The binder in this story covered a patch of the TATA-box-binding protein from Perkinsus where a short stretch of strand, its neighbouring loops and some helical surface come together. The patch is rich in arginines, with aromatic side chains among them. Every structure and binding outcome here came out of a computation, and none was measured.

The target sequence: MAAMATVEALLSNSLLTGSPTDSSLAVTSEDIFCQNVLAHANLNTTFDLSQIVKGFRNAEYDPSKFPCVRIRYWRPQCTIAVFRSGKIQATGAASPEDARLAMHRTAARLKARLSCERVKFSDFTCDNILATYDLGSTMNLLGLSRAPAFAKVVAYEPSRYPAVVLRDPGRGVTVDVFSTGRVSMKGKGSIENLCDALNDMLPHILEYRCESLI

The starting design, a 73-residue minibinder: MRERILKFLKEEVPNPGKNPSPEEMAKLRELFGGDTPENRQKARELWAVWSRGPNPKNAEEFLEQVEEEEEEQ

A model of the two together, with the target as the first chain:
């Protein structure tokens, strides 16, 4: 039963040597570029939106265009929409953590500025994360669309959309693979969830990369 | 400080790349008052704002937020 020490040594050497089979190295959150986050939460009280916009320099409210006050943050970057009902939404964040921070900041500012102790932050939900990954090679999309591993979860209609669409219904993740090797991913919850879905698919996706002689 | 930073961005960086050159980053740190950890972070954050779309109003809002936070500690 020395296998655990031996396996650990082999895994360490495989990662360091970078052999061709090491293309199965796991993708981590650091390898994925998060482009946008959509999230919501509840502040558990109602608001007079006109009072909000008067009290915040970085807020705008135009009820003819939208039914919310939009508060724009830059550090970290995020826009928070506050609705009369107490529902809030975050857009434009570079991570779910940034969206959560901006939402907490908004709750604290509203509680303090409006003297409203009933403001309670709850029910944070990351509704969608859009992220990208680069496979590093061009892809045989027709072959990928016919891969046995994806037979029940693949869609490919290049006249309508130029990517092979792979679904992970268990995780609620959709992975789009483009012929350039760019991968677009979207799904709920977390970047880790996207990474897990991609890592399950990646060994099979890489079977269809185009070997360039560049 | 704010006016000098906005002037630099508008006149010297009208078409920003995703990542700043070392020279562009050094200039931003200098305009924030020197090479400190806080100014390096401010420079990176401002670049992210500017590179998404070089809109002077957005950069000005960022800089106003920085000034407000420093007044509050």

A script chose the mutations, which were all in the binder. Each mutant was built from and compared with the best design so far, called the parent. The first parent was the starting design, which could not be placed on the target with confidence.

## Mutant 1: F62I and V66D

Phe62 and Val66, in the binder's fourth helix, had no reliable contacts to begin with. The double mutant was predicted to be a weaker binder than the parent and was dropped. Its placement was just as uncertain, so contacts could not explain the decline.

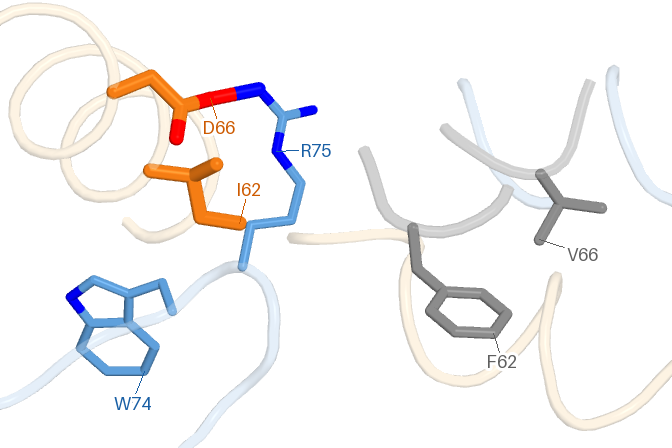
F62I and V66D near target Trp74 and Arg75, with the old binder overlaid on the new pose, old side chains in gray, new ones in orange and target residues in blue. Throughout, dashed lines are the polar contacts of just the one model drawn; the text counts only contacts that most of the models share.

## Mutant 2: E45H

Glu45, in the binder's third helix, likewise had no established partner. Versus the parent, E45H was predicted to bind worse. No dependable pose emerged, though losing a negative charge may have been unhelpful against so many arginines.

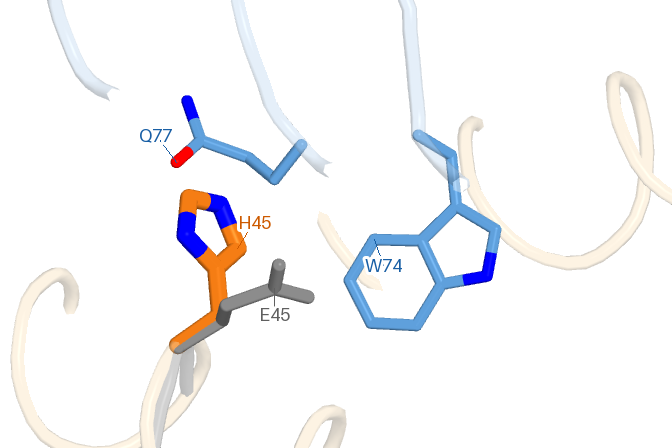
E45H with target Trp74 and Gln77, the old binder overlaid on the new pose.

## Mutant 3: E45D and E61K

Neither Glu45 nor Glu61, in the binder's fourth helix, had a known partner yet. The mutant's predicted affinity stayed about level with the parent's, and the parent was retained. The model did now show contacts: Asp45 formed a salt bridge with target Arg75, and Lys61 lay against target Trp74. They brought no clear net gain.

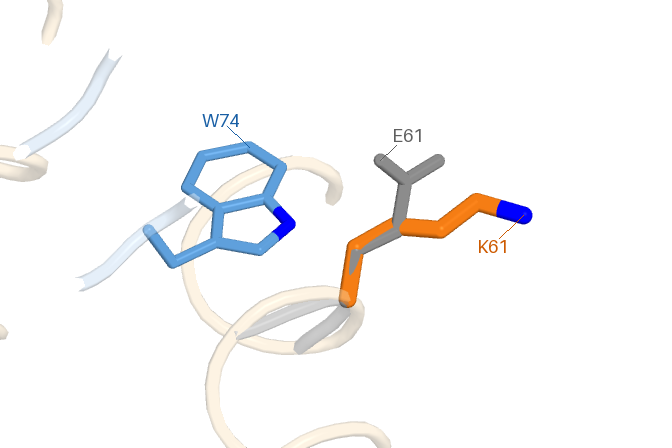
E61K beside target Trp74, the old binder overlaid on the new pose.

## Mutant 4: E64Y

Glu64 was another fourth-helix residue without a trustworthy contact. With E64Y, the binder was predicted to hold the target more tightly, and this mutant became the parent. Tyr64 rested against target Arg57 in a pose that could now be read residue by residue. An aromatic ring can lie along an arginine's flat, charged tip, which plausibly helped settle the helix.

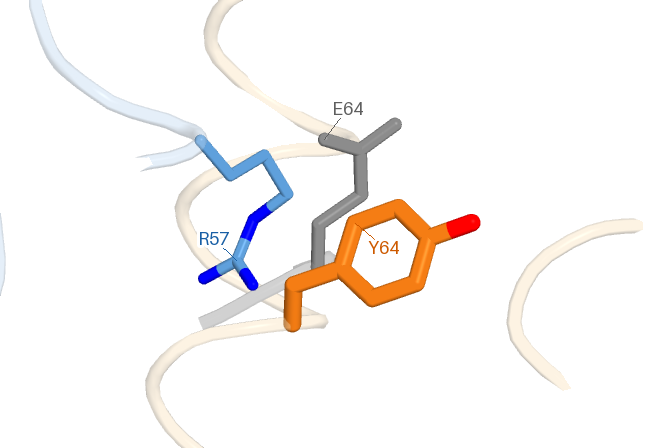
E64Y next to target Arg57.

## Mutant 5: E61Y

In the new parent, binder Glu61 made a salt bridge with target Arg57 and touched target Asn58 and Trp74. E61Y was predicted to destabilize the complex severely. The binder no longer had a well-defined position. A bulky ring may have fitted this pocket poorly, and charge alone was a doubtful explanation, since lysine had been tolerated here alongside E45D in the starting design.

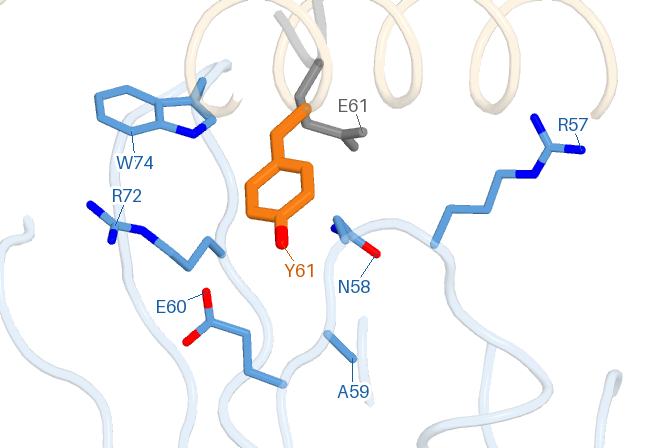
E61Y among target Arg57, Asn58, Ala59, Glu60, Arg72 and Trp74.

## Mutant 6: N58M

The binder's own Asn58, early in the fourth helix, leaned on target Trp74. N58M came out as a weaker binder in the prediction, and the pose became unreliable. Methionine might seem a natural partner for tryptophan, but a short polar side chain apparently suited this spot better.

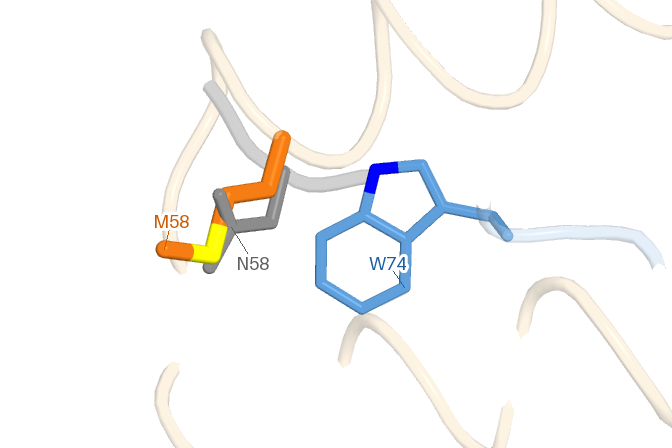
Binder mutation N58M beside target Trp74.

## Mutant 7: E69M

Binder Glu69 lay against target Arg75 and formed a salt bridge with it. Compared with the parent, E69M was expected to bind far worse. The model could no longer settle on a placement. Methionine offered similar length without the charge, suggesting that the salt bridge was what mattered.

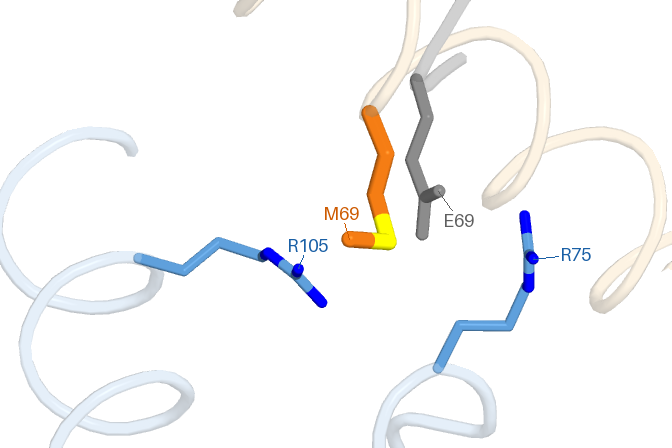
E69M with target Arg75 and Arg105.

## Mutant 8: R52Y and E72P

Binder Arg52, in the third helix, hydrogen-bonded to target Gln77, while binder Glu72, at the end of the fourth, paired with target Arg109. The mutant's computed affinity sank far below the parent's, and no credible pose remained. Both polar partners had been replaced, and proline may also have frayed the helix end, so neither mutation could be singled out.

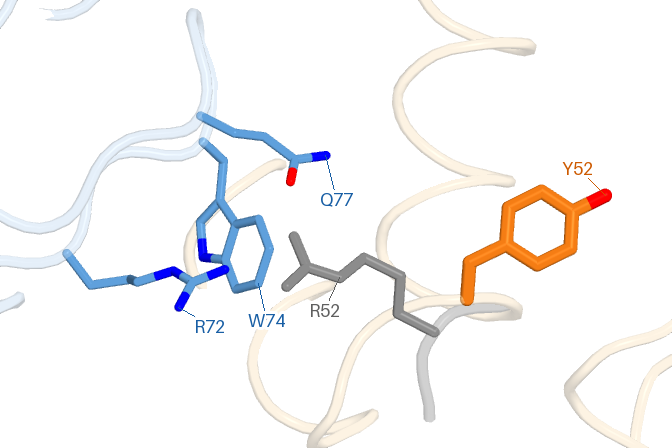
R52Y near target Arg72, Trp74 and Gln77, the mutant overlaid on the parent's pose.

## Mutant 9: Y64D

Binder Tyr64 rested on target Arg57. With Y64D, the predicted grip on the target loosened. Asp64 still touched Arg57 and even formed a salt bridge with it, but binder Glu61 and Glu68 lost theirs to that arginine, and binder Arg2 came close to its like charge. Glu61 turned to target Arg72 and Trp74.

Tyrosine had now outperformed both glutamate and aspartate at position 64. A broad ring probably served Arg57 better than another acid competing for it.

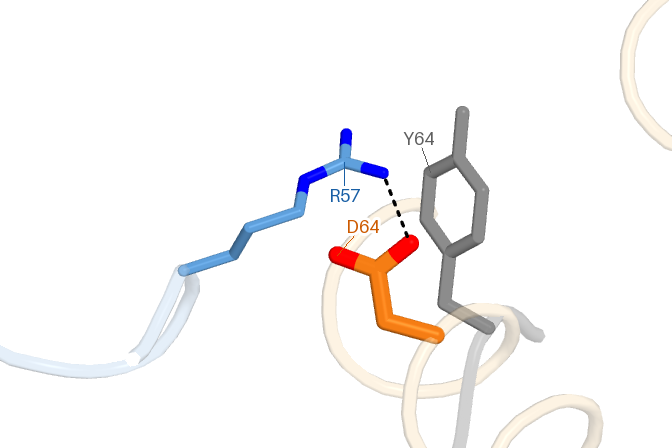
Y64D next to target Arg57.

## Mutant 10: F62W

Binder Phe62 nestled against target Trp74 and Arg75. In the model, F62W destabilized the complex. Trp62 touched the same residues, so the contacts did not explain the loss, though the larger ring may have fitted less comfortably.

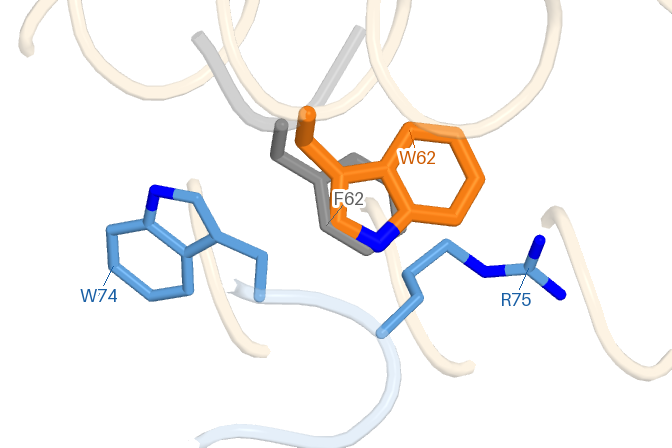
F62W beside target Trp74 and Arg75.

## Mutant 11: E45A and Q65L

Binder Glu45 made a salt bridge with target Arg75. Binder Gln65, midway along the fourth helix, touched target Trp74 and hydrogen-bonded to the backbone of target Arg72 and Trp74. This mutant was predicted to be a much weaker binder, and its position became uncertain. Neither alanine nor leucine could supply those polar interactions, and either loss might have been responsible.

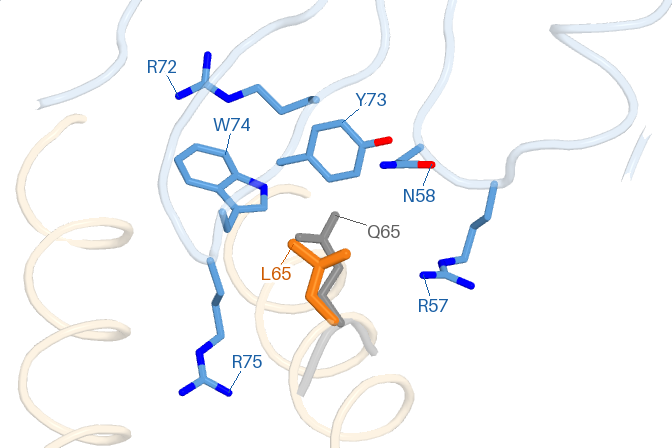
Q65L among target Arg57, Asn58 and Arg72 through Arg75, the mutant overlaid on the parent's pose.

## Mutant 12: E72T

Binder Glu72 formed a salt bridge with target Arg109. Against the parent, E72T was computed to bind worse. Thr72 found no lasting partner, and binder Glu68 also lost its salt bridges with target Arg109 and Arg113, although binder Gln65 gained a hydrogen bond to the backbone of target Arg75. The long acidic side chain had probably tethered this end of the helix.

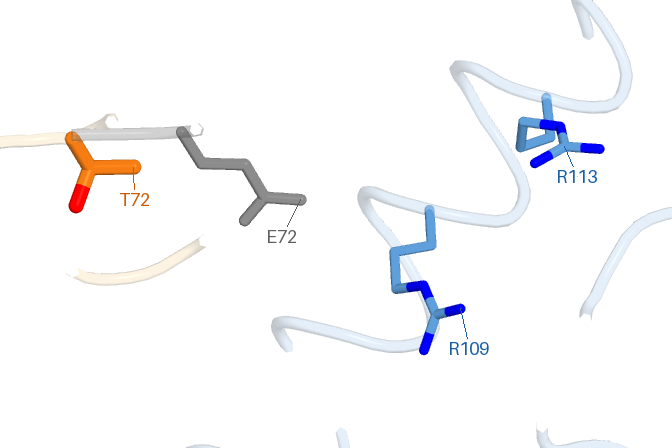
E72T with target Arg109 and Arg113.

## Mutant 13: R52K and E72K

These mutations replaced binder Arg52, hydrogen-bonded to target Gln77, and binder Glu72, paired with target Arg109. Predicted affinity fell far below the parent's, with no convincing pose. Putting a positive charge opposite Arg109 was the likelier problem, given the result for E72T, but R52K was never tested alone.

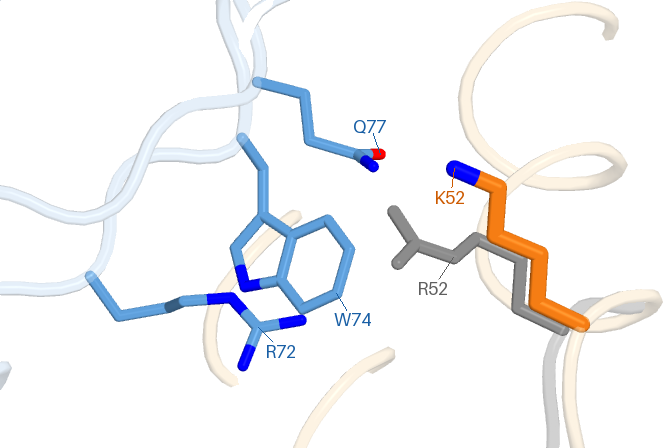
R52K near target Arg72, Trp74 and Gln77.

## Mutant 14: Q65E

Binder Gln65 touched target Trp74 and hydrogen-bonded to the backbone of target Arg72 and Trp74. With Q65E, the binder was expected to hold on more tightly, and the mutant took over as parent, keeping Tyr64.

Glu65 lay along target Tyr73, Trp74 and Arg75, hydrogen-bonded to the backbone of the latter two and made a salt bridge with target Arg105. Glutamate has nearly glutamine's shape, so it probably won by adding a welcome charge while still accepting backbone hydrogen bonds. Nearby, binder Asn58 gained a hydrogen bond to target Arg72. Binder Glu61 switched its salt bridge from target Arg57 to Arg72 and traded its packing against target Asn58 and Trp74 for a hydrogen bond to Trp74.

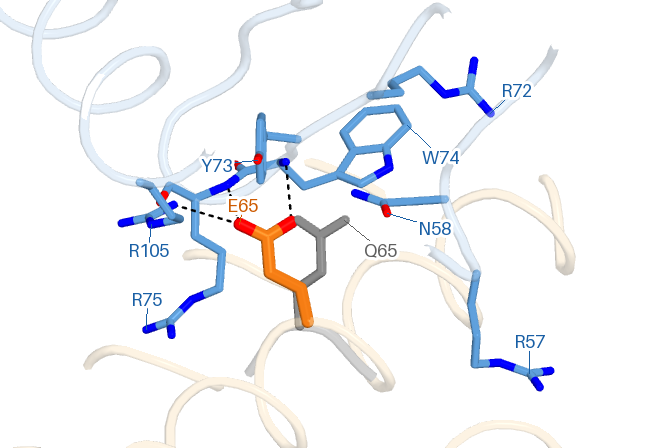
Q65E among target Arg57, Asn58, Arg72 through Arg75, and Arg105.

## Mutant 15: F62D and E68N

Binder Phe62 sat against target Trp74 and Arg75, and binder Glu68 formed salt bridges with target Arg109 and Arg113. Together the mutations were predicted to destabilize the complex greatly, leaving no secure placement. Shorter polar residues had replaced both a ring and a long side chain, probably costing contact at both sites, but their effects could not be separated.

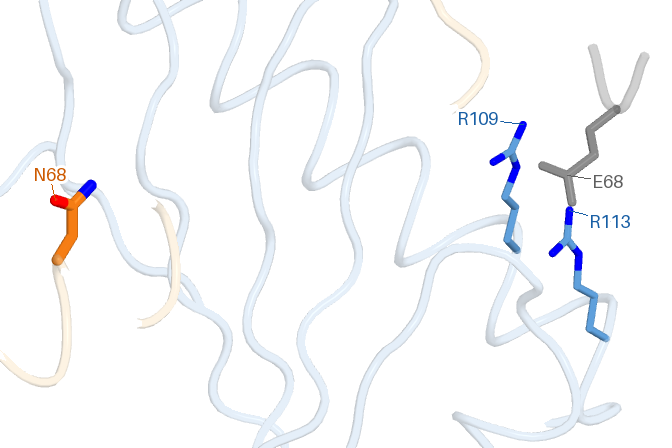
E68N with target Arg109 and Arg113, the mutant overlaid on the parent's pose.

## Mutant 16: Y64D and E72W

In this parent, binder Tyr64 lay against target Arg57 and hydrogen-bonded to it, while binder Glu72 touched target Arg109 and paired with both Arg109 and Arg113. The double mutant was modelled as a weaker binder. Asp64 and binder Glu60 made salt bridges with Arg57, and binder Arg2 again drew near it, but Trp72 had no consistent contact. The result echoed the single mutants at both positions, where losing the ring or the acid had each hurt.

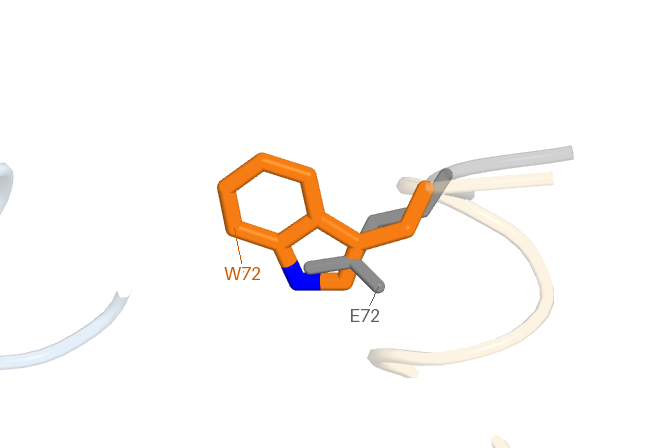
E72W, with the old binder overlaid on the new pose.

## Mutant 17: V49I and E68L

Binder Val49, in the third helix, touched target Trp74, and binder Glu68 made salt bridges with target Arg109 and Arg113. Versus the parent, this mutant was predicted to bind far better, and both mutations were kept.

Ile49 still met Trp74, perhaps filling the space more fully, while Leu68 lay against Arg109 and Arg113. Arginine has a hydrocarbon stem, and covering it may be worth more than an exposed salt bridge. Neither mutation was tested alone, however, so the credit belonged to the pair.

Elsewhere, binder Lys57 gained a salt bridge with target Glu60. The improvement came even though binder Glu65 lost its side-on contact with target Trp74 and its salt bridge with target Arg105, and binder Arg2 and Lys57 approached the like charges of target Arg57 and Arg72, respectively.

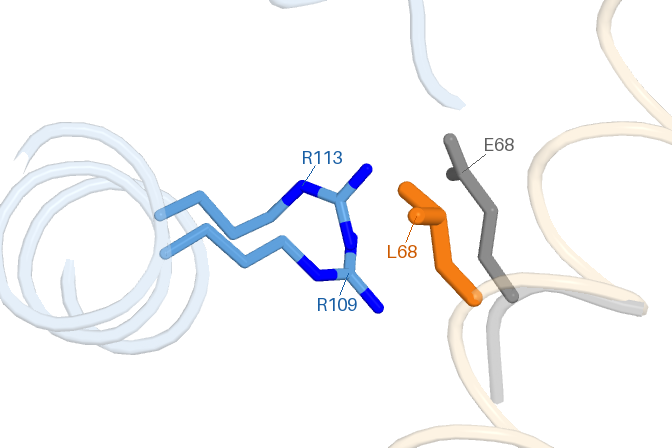
E68L against target Arg109 and Arg113.

## What this target wants

The best design overall was mutant 17, carrying V49I, E64Y, Q65E and E68L. It had a confident modelled interface and was predicted to bind far better than the starting design.

Its sequence: MRERILKFLKEEVPNPGKNPSPEEMAKLRELFGGDTPENRQKARELWAIWSRGPNPKNAEEFLYEVELEEEEQ

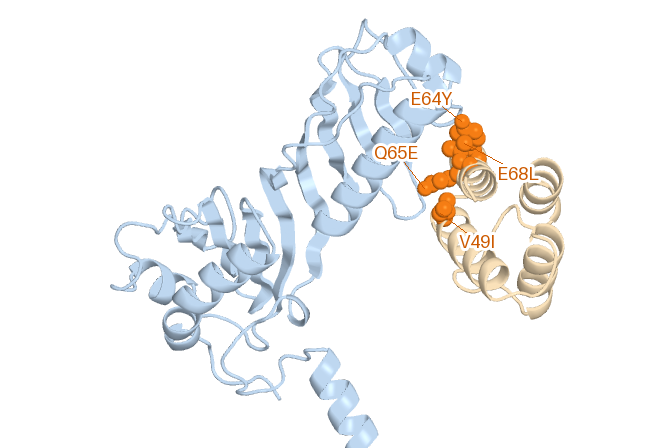
The final complex, with the target in pale blue, the binder in pale orange and side chains that differ from the start as orange spheres.

The predictions favored an interface carried by the binder's fourth helix, supported by the third. Around target Trp74, they preferred phenylalanine at binder position 62 and asparagine at 58, with isoleucine at 49 in the best design. Target Arg57 was best served by tyrosine at binder position 64. Leucine at 68, against target Arg109 and Arg113, was favored in combination with Ile49.

Glutamates supplied the polar anchors: binder Glu45 and Glu69 for target Arg75, Glu61 for target Arg72, Glu65 for the backbone of target Trp74 and Arg75, and Glu72 for target Arg109.

The predictions argued against extra bulk at binder positions 58, 61 and 62, an acid at 64, and giving up the negative charge at 69 or 72. On this arginine-rich surface, they favored well-placed acids combined with aromatic and nonpolar side chains that lay against the arginines themselves.